# Substitutions in a nanobody against a Dubosiella head-tail connector protein

The target was a head-tail connector protein from Dubosiella, possibly a single domain of it.

Target sequence: MTPDEKYLDLLKSDLQRSGRNDQDEYLQELIEAAKEEIKGYGVKYTDSSDYTSVLVSYASFLFRSRAEMNYDRTMPRHLDRRIKQMIWKQVRDDE

Starting nanobody, numbered sequentially along the chain: DVQLVESGGGSVQAGGSLRLSCAASGRTSDLAVLAWFRQAPGKEREFVVAIFRKSGSISYADSVKGRFTISVDNAKDTVYLQMNSLKPEDTAVYYCAAIRPVPDSDDVELYWGLGTQVTVSS

A model of the two together, with the target as the first chain:
Amino acid sequence: MTPDEKYLDLLKSDLQRSGRNDQDEYLQELIEAAKEEIKGYGVKYTDSSDYTSVLVSYASFLFRSRAEMNYDRTMPRHLDRRIKQMIWKQVRDDE
Amino acid sequence: DVQLVESGGGSVQAGGSLRLSCAASGRTSDLAVLAWFRQAPGKEREFVVAIFRKSGSISYADSVKGRFTISVDNAKDTVYLQMNSLKPEDTAVYYCAAIRPVPDSDDVELYWGLGTQVTVSS
């Protein structure tokens, strides 16, 4: 299973849409948008469980925000905290 | 590319204050994170505070919350750390750090200053 196939499956599970395939292209676009947003916060991509969890959560946030037509919605505090934790870990691993 | 130069370190009595500065030069406009870290002798480098430029949010380590304040002068590309109510356990070398996302890549660049010593006496 490729990382992108894993992310799509996990995103579907988080959105309670397992077994549906009618929005796969759109969900993939949200995953890519989430990767770019996370990078914009200063987080390096990694194939880790921590990165995967944050990526899926961010893509879910994007999905719900667009589904509710609320494009000005701010990122949830728990997701913000997780991104900051990844930055701290990233800095320690580069020492 | 990006250079970070800290200043303002020194020795102070417990309860005192110091203000650290970090002057950034080079390609600074796309820096995503500006932060302070510190390292005490024999310990690992630890997070103190960061400004996240995309969101504008600030995050403090619990050990400094309420005592330390970060600020930025964008005209001078300078980051400040106001340290009040200093304790002996704040004694460390303080490092300025910056993170820049690499365009068209999954990677980021991490930049460090050389550090400035802060010593807090009982």

All structures and effects on binding described here were computed from a model's judgment of the interface, and none was measured.

## Step 1: D to M at position 104, V to Q at position 108

Both substitutions fell in the binder's CDR3, where D104 grazed target K39 and V108 rested against target G42 and K44. The modelled interaction got weaker, and the starting sequence remained the working design. No reliable pose emerged. A polar glutamine may have fitted poorly where valine had packed, but the methionine could also have been responsible.

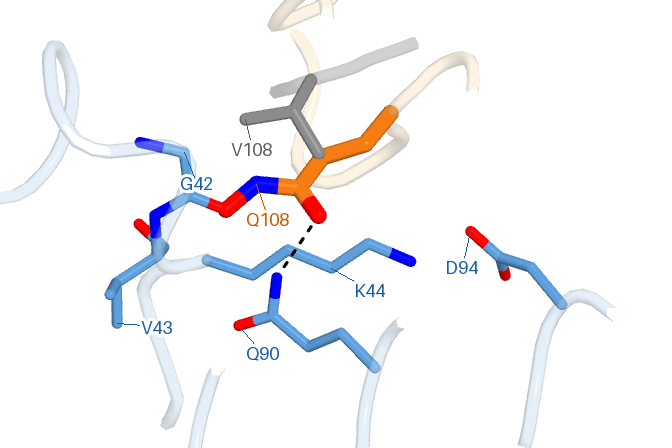
V to Q at position 108 near target G42, V43 and K44, with the old side chain gray, the new one orange and target residues blue. Throughout, dashed lines are the polar contacts of just the one model drawn; a bond that most other predictions lack is treated as absent in the text.

## Step 2: K to R at position 54, S to V at position 55

In CDR2, K54 formed a salt bridge with target E37 and lay against G40 and Y41, while S55 only brushed Y41. The pair ranked better and became the working design. R54 kept the salt bridge and the G40 contact, and V55 now packed on Y41. A nonpolar side chain plausibly suited that aromatic ring better than serine, although arginine may have shared in the gain.

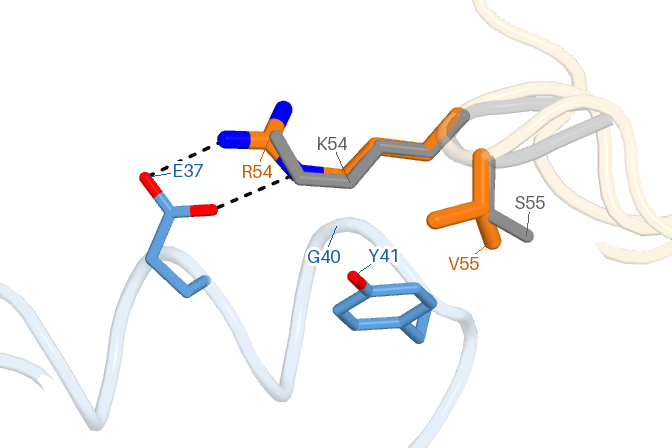
K to R at position 54 and S to V at position 55, with target E37, G40 and Y41.

## Step 3: A to G at position 32, P to L at position 103

A32 in CDR1 lightly touched target G40, Y41 and G42, and P103 in CDR3 just reached K39. The predicted interaction became far weaker, so both substitutions were dropped. The model could not place this variant with confidence. Glycine adds backbone freedom, as does removing a proline, so either loop may have lost its shape.

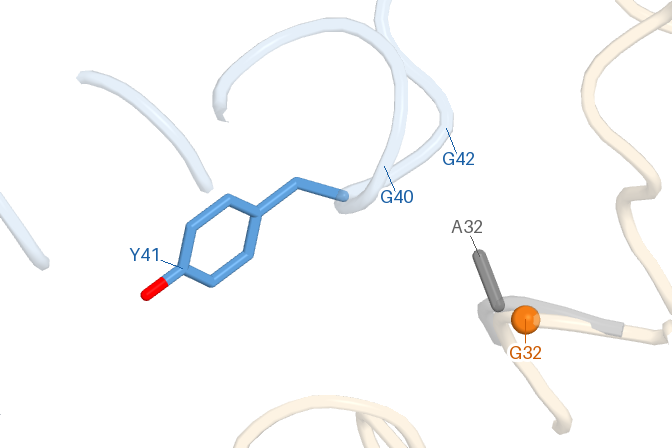
A to G at position 32, beside target G40, Y41 and G42.

## Step 4: A to G at position 50, V to A at position 108

The binder's A50, in CDR2, sat against target W88, and V108 against G42 and K44. Shortening both gave a design that ranked far worse and was set aside. Its pose was uncertain, but each substitution removed nonpolar carbon from a contact, which probably left the fit looser.

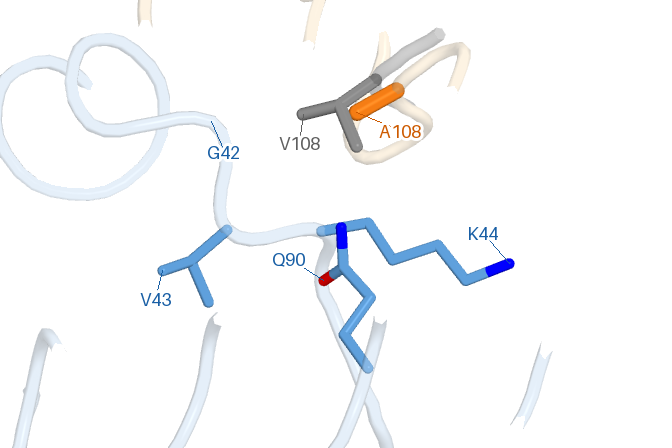
V to A at position 108, with target G42, V43 and K44.

## Step 5: D to L at position 106

D106 in CDR3 packed on target Y45, and their backbones shared a hydrogen bond. With leucine, the modelled interaction got far stronger, and the substitution was carried forward. L106 preserved both contacts and added packing on target K35. Leucine likely suited the tyrosine ring and the hydrocarbon stem of the lysine better than a carboxylate, which is costly to remove from water.

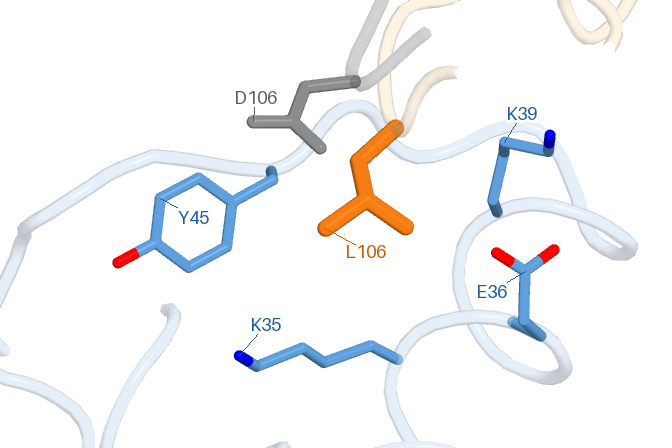
D to L at position 106, among target K35, E36, K39 and Y45.

## Step 6: F to N at position 52, I to L at position 99

F52 in CDR2 leaned on target K84 and I87, and I99 in CDR3 covered G42. This variant ranked far worse and was discarded. No dependable pose was found. Asparagine could hardly have supplied the broad nonpolar face of phenylalanine, though leucine's different branching may also have mattered.

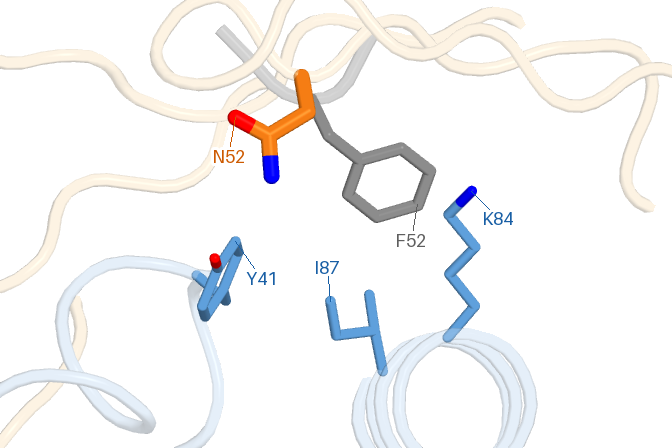
F to N at position 52, overlaid on the earlier design's pose, with target Y41, K84 and I87.

## Step 7: A to Y at position 32, V to E at position 102

The binder's A32 skimmed target G40, Y41 and G42, while V102 in CDR3 hydrogen-bonded to K39 through its backbone. Predicted binding was far weaker, and neither substitution was kept. Y32 packed on G40 and E102 retained the backbone bond, but binder S59 lost a hydrogen bond to target K84. These contacts did not readily explain so large a decline.

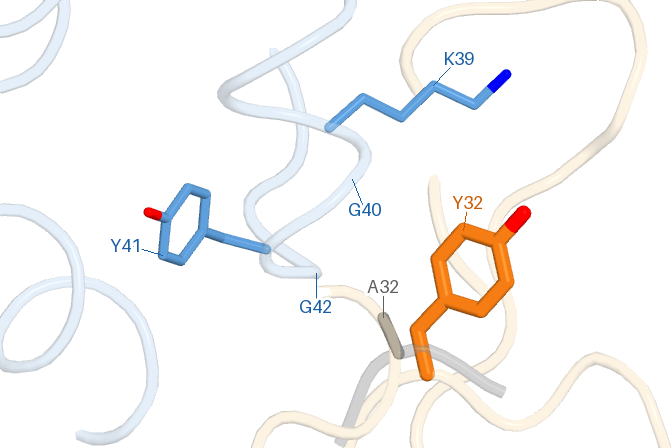
A to Y at position 32, with target K39, G40, Y41 and G42.

## Step 8: R to Q at position 53, L to V at position 110

R53 in CDR2 had no lasting contact with the target, whereas L110 in CDR3 packed on target V91 and D94. The ranking was essentially unchanged, and the working design stood. Q53 also made no steady contact, and V110 held only D94, suggesting that some packing could be spared here.

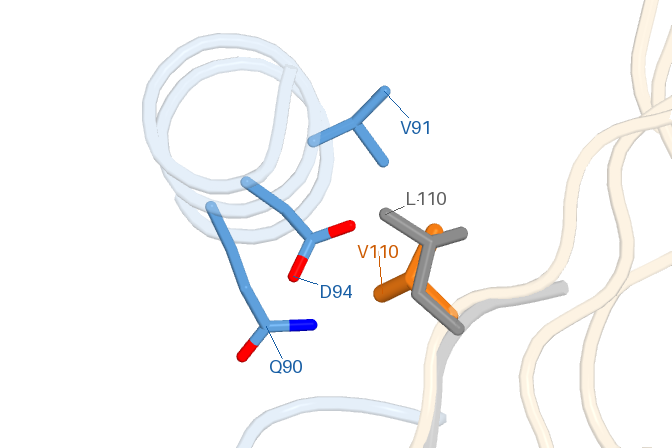
L to V at position 110, near target Q90, V91 and D94.

## Step 9: S to T at position 105

The backbone of S105 in CDR3 hydrogen-bonded to target K39. Threonine left the modelled interaction about the same and was not adopted. The bond persisted, presumably because a main-chain contact had little to gain or lose from an extra methyl group.

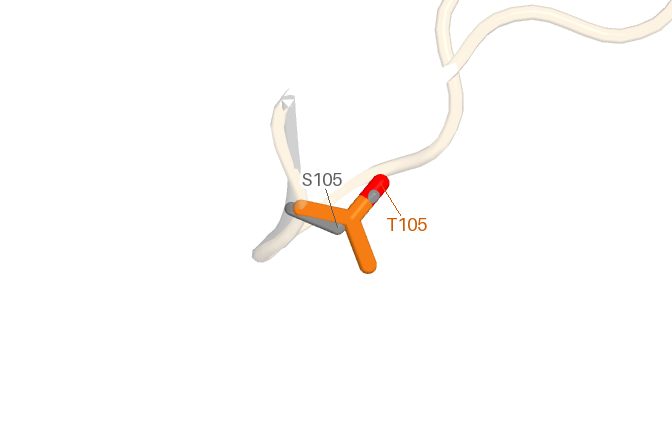
S to T at position 105, with no target residue near enough to be drawn.

## Step 10: V to Y at position 33, S to Y at position 57

V33 in CDR1 made glancing contact with target Y41, G42 and I87, and S57 in CDR2 with K84. The two tyrosines ranked worse and were rejected. Y33 nevertheless packed on I87, and Y57 both packed on K84 and hydrogen-bonded to it. The added contacts left the result unexplained, though accommodating two large rings may have carried a cost.

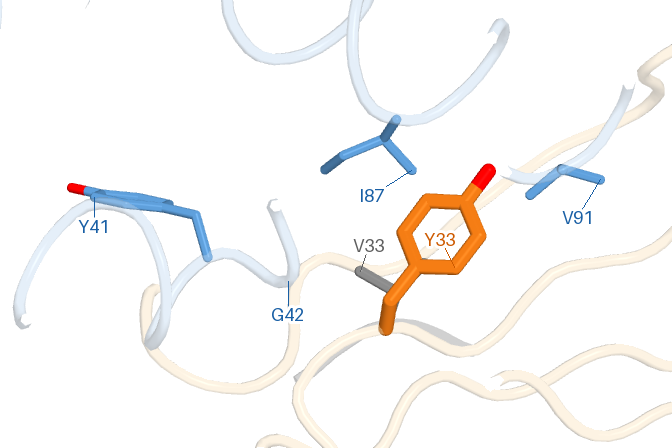
V to Y at position 33, with target Y41, G42, I87 and V91.

## Step 11: R to Q at position 53, E to K at position 109, L to V at position 110

This step added a charge reversal in CDR3 to the substitutions of step 8. Of the original binder residues, only L110 steadily touched the target, at V91 and D94. The ranking hardly moved, and nothing was carried forward. V110 again kept only D94, while Q53 and K109 remained unengaged. Binder A50 and F52 gained packing on target W88 as S59 lost its bond to K84. Comparison with step 8 suggested that the charge at 109 mattered little.

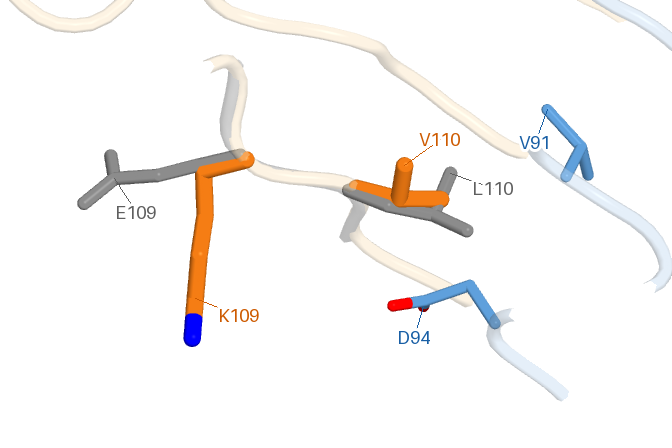
L to V at position 110 and E to K at position 109, with target V91 and D94.

## Step 12: F to E at position 52, L to P at position 106

The binder's F52 packed on target K84 and I87. L106 lay against K35 and Y45, with a backbone bond to the latter. The computed interaction got far weaker, and the working design was retained. The variant had no trustworthy pose. Glutamate would have put a charge beside nonpolar I87, while proline, which lacks an amide hydrogen and restricts the backbone, could have disrupted the pairing with Y45.

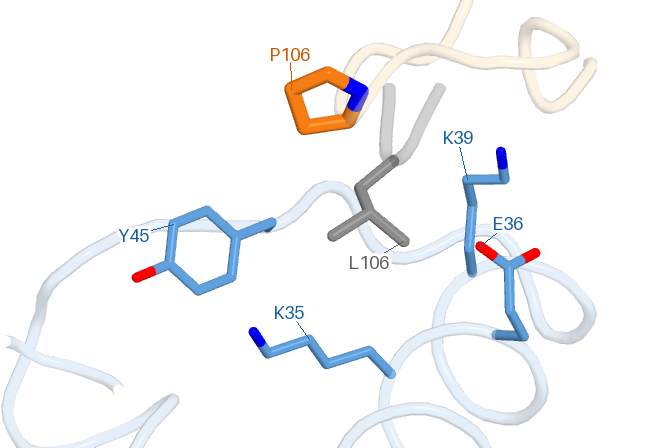
L to P at position 106, with target K35, E36, K39 and Y45.

## Step 13: V to P at position 55, E to K at position 109

The binder's V55 rested on target Y41, and E109 had no regular partner. This combination ranked better and became the working design. P55 only grazed Y41 and D80, K109 made no steady contact, and binder R54 lost its packing on G40. The contacts therefore offered no explanation. Proline may have steadied the CDR2 turn, but it was never tested alone.

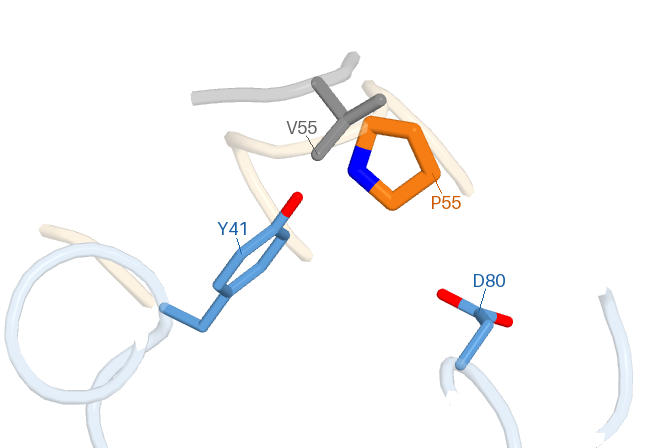
V to P at position 55, near target Y41 and D80.

## Step 14: T to V at position 28, I to V at position 99, L to V at position 110

T28 in CDR1 made no consistent target contact, I99 covered target G42, and L110 met V91 and D94. The modelled interaction got stronger, and all three valines were kept. V28 remained unengaged, while V99 and V110 preserved their predecessors' contacts. Binder V33 and A35 gained packing on target W88, and framework W112 on E95. Smaller CDR3 side chains may have let the surfaces settle closer, although V110 had brought no gain in earlier combinations.

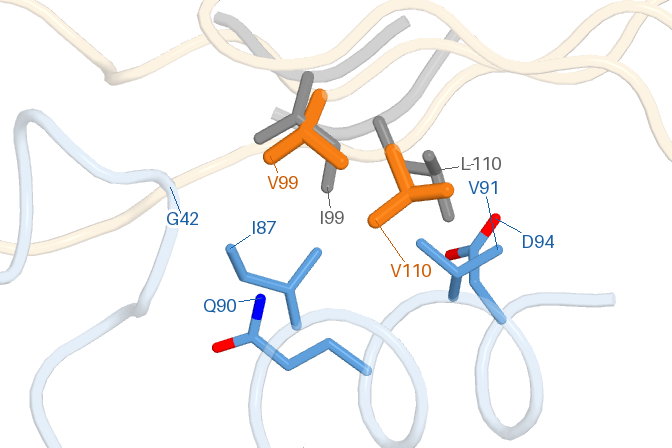
L to V at position 110 and I to V at position 99, with target G42, I87, V91 and D94.

## Step 15: F to A at position 52, D to W at position 107

The binder's F52 now spanned target K84, I87 and W88, while D107 in CDR3 lightly touched K39 and K44. The variant ranked far worse and was abandoned. Its placement was unresolved. Every variant lacking F52 had fared badly, suggesting that the ring was important, but each had carried a second substitution, here a bulky tryptophan in place of an acid near two lysines.

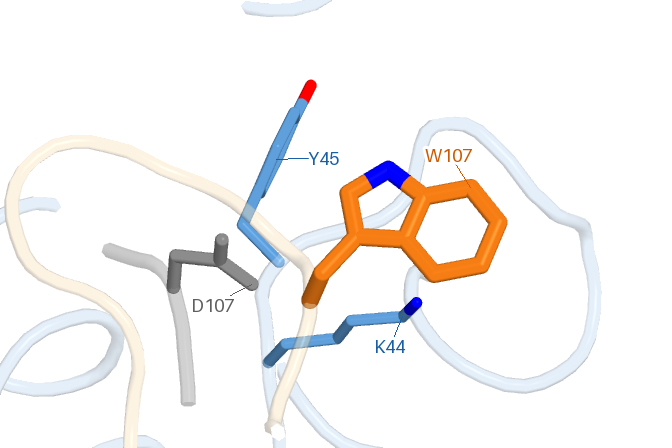
D to W at position 107, overlaid on the earlier design's pose, with target K44 and Y45.

## Step 16: A to R at position 50, V to Y at position 102, V to S at position 108

The binder's A50 touched target W88, V102 bonded through its backbone to K39, and V108 lay along G42, V43 and K44. Predicted binding became far weaker, and none of the substitutions survived. No convincing pose was obtained. Arginine may have crowded W88 and serine may have given up packing, but their effects could not be separated from the tyrosine's.

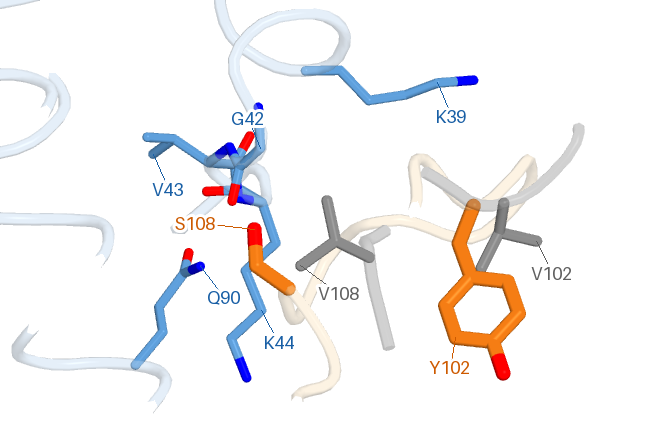
V to S at position 108 and V to Y at position 102, overlaid on the earlier design's pose, with target K39, G42, V43 and K44.

## The final design

The best design came from step 14 and differed from the start at V28, R54, P55, V99, L106, K109 and V110. It ranked far better than the starting nanobody, and its interface was predicted with confidence.

Final sequence: DVQLVESGGGSVQAGGSLRLSCAASGRVSDLAVLAWFRQAPGKEREFVVAIFRRPGSISYADSVKGRFTISVDNAKDTVYLQMNSLKPEDTAVYYCAAVRPVPDSLDVKVYWGLGTQVTVSS

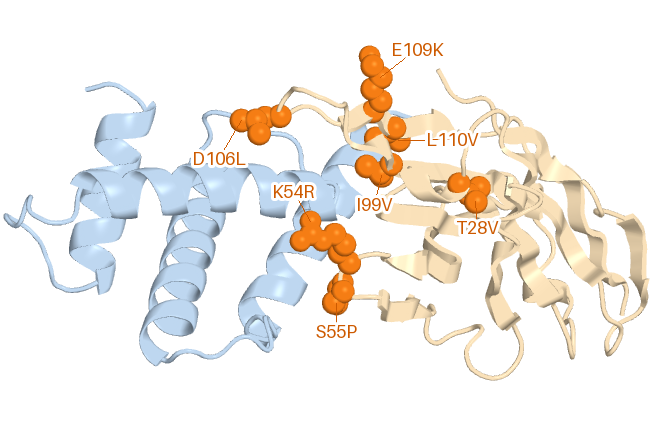
The whole final complex, with the target pale blue, the binder pale orange and side chains that differ from the start as orange spheres.

## What this target asks of a binder

The predictions favored a nonpolar cradle for the target helix bearing I87, W88 and V91. Binder V33, A35, A50 and F52 formed it with framework F37 and F47, while V110 and W112 also covered V91. Polar contacts flanked this patch: binder R54 paired with target E37, framework R45 with E95, and S57 with K84.

Along the target's K35 to Y45 stretch, the clearest computed preference was for leucine over aspartate at binder position 106, with the backbone bond to Y45 intact. The favored design also placed compact valines at 99 and 108 against target G42, packed P101 on K39, and bonded to K39 through the backbone at 102 and 105.

The predictions disfavored variants that replaced binder A32, A50, F52, V102 or V108, put proline at 106, or introduced tyrosines at 33 and 57. All of these came from combined substitutions, so the individual causes remained uncertain.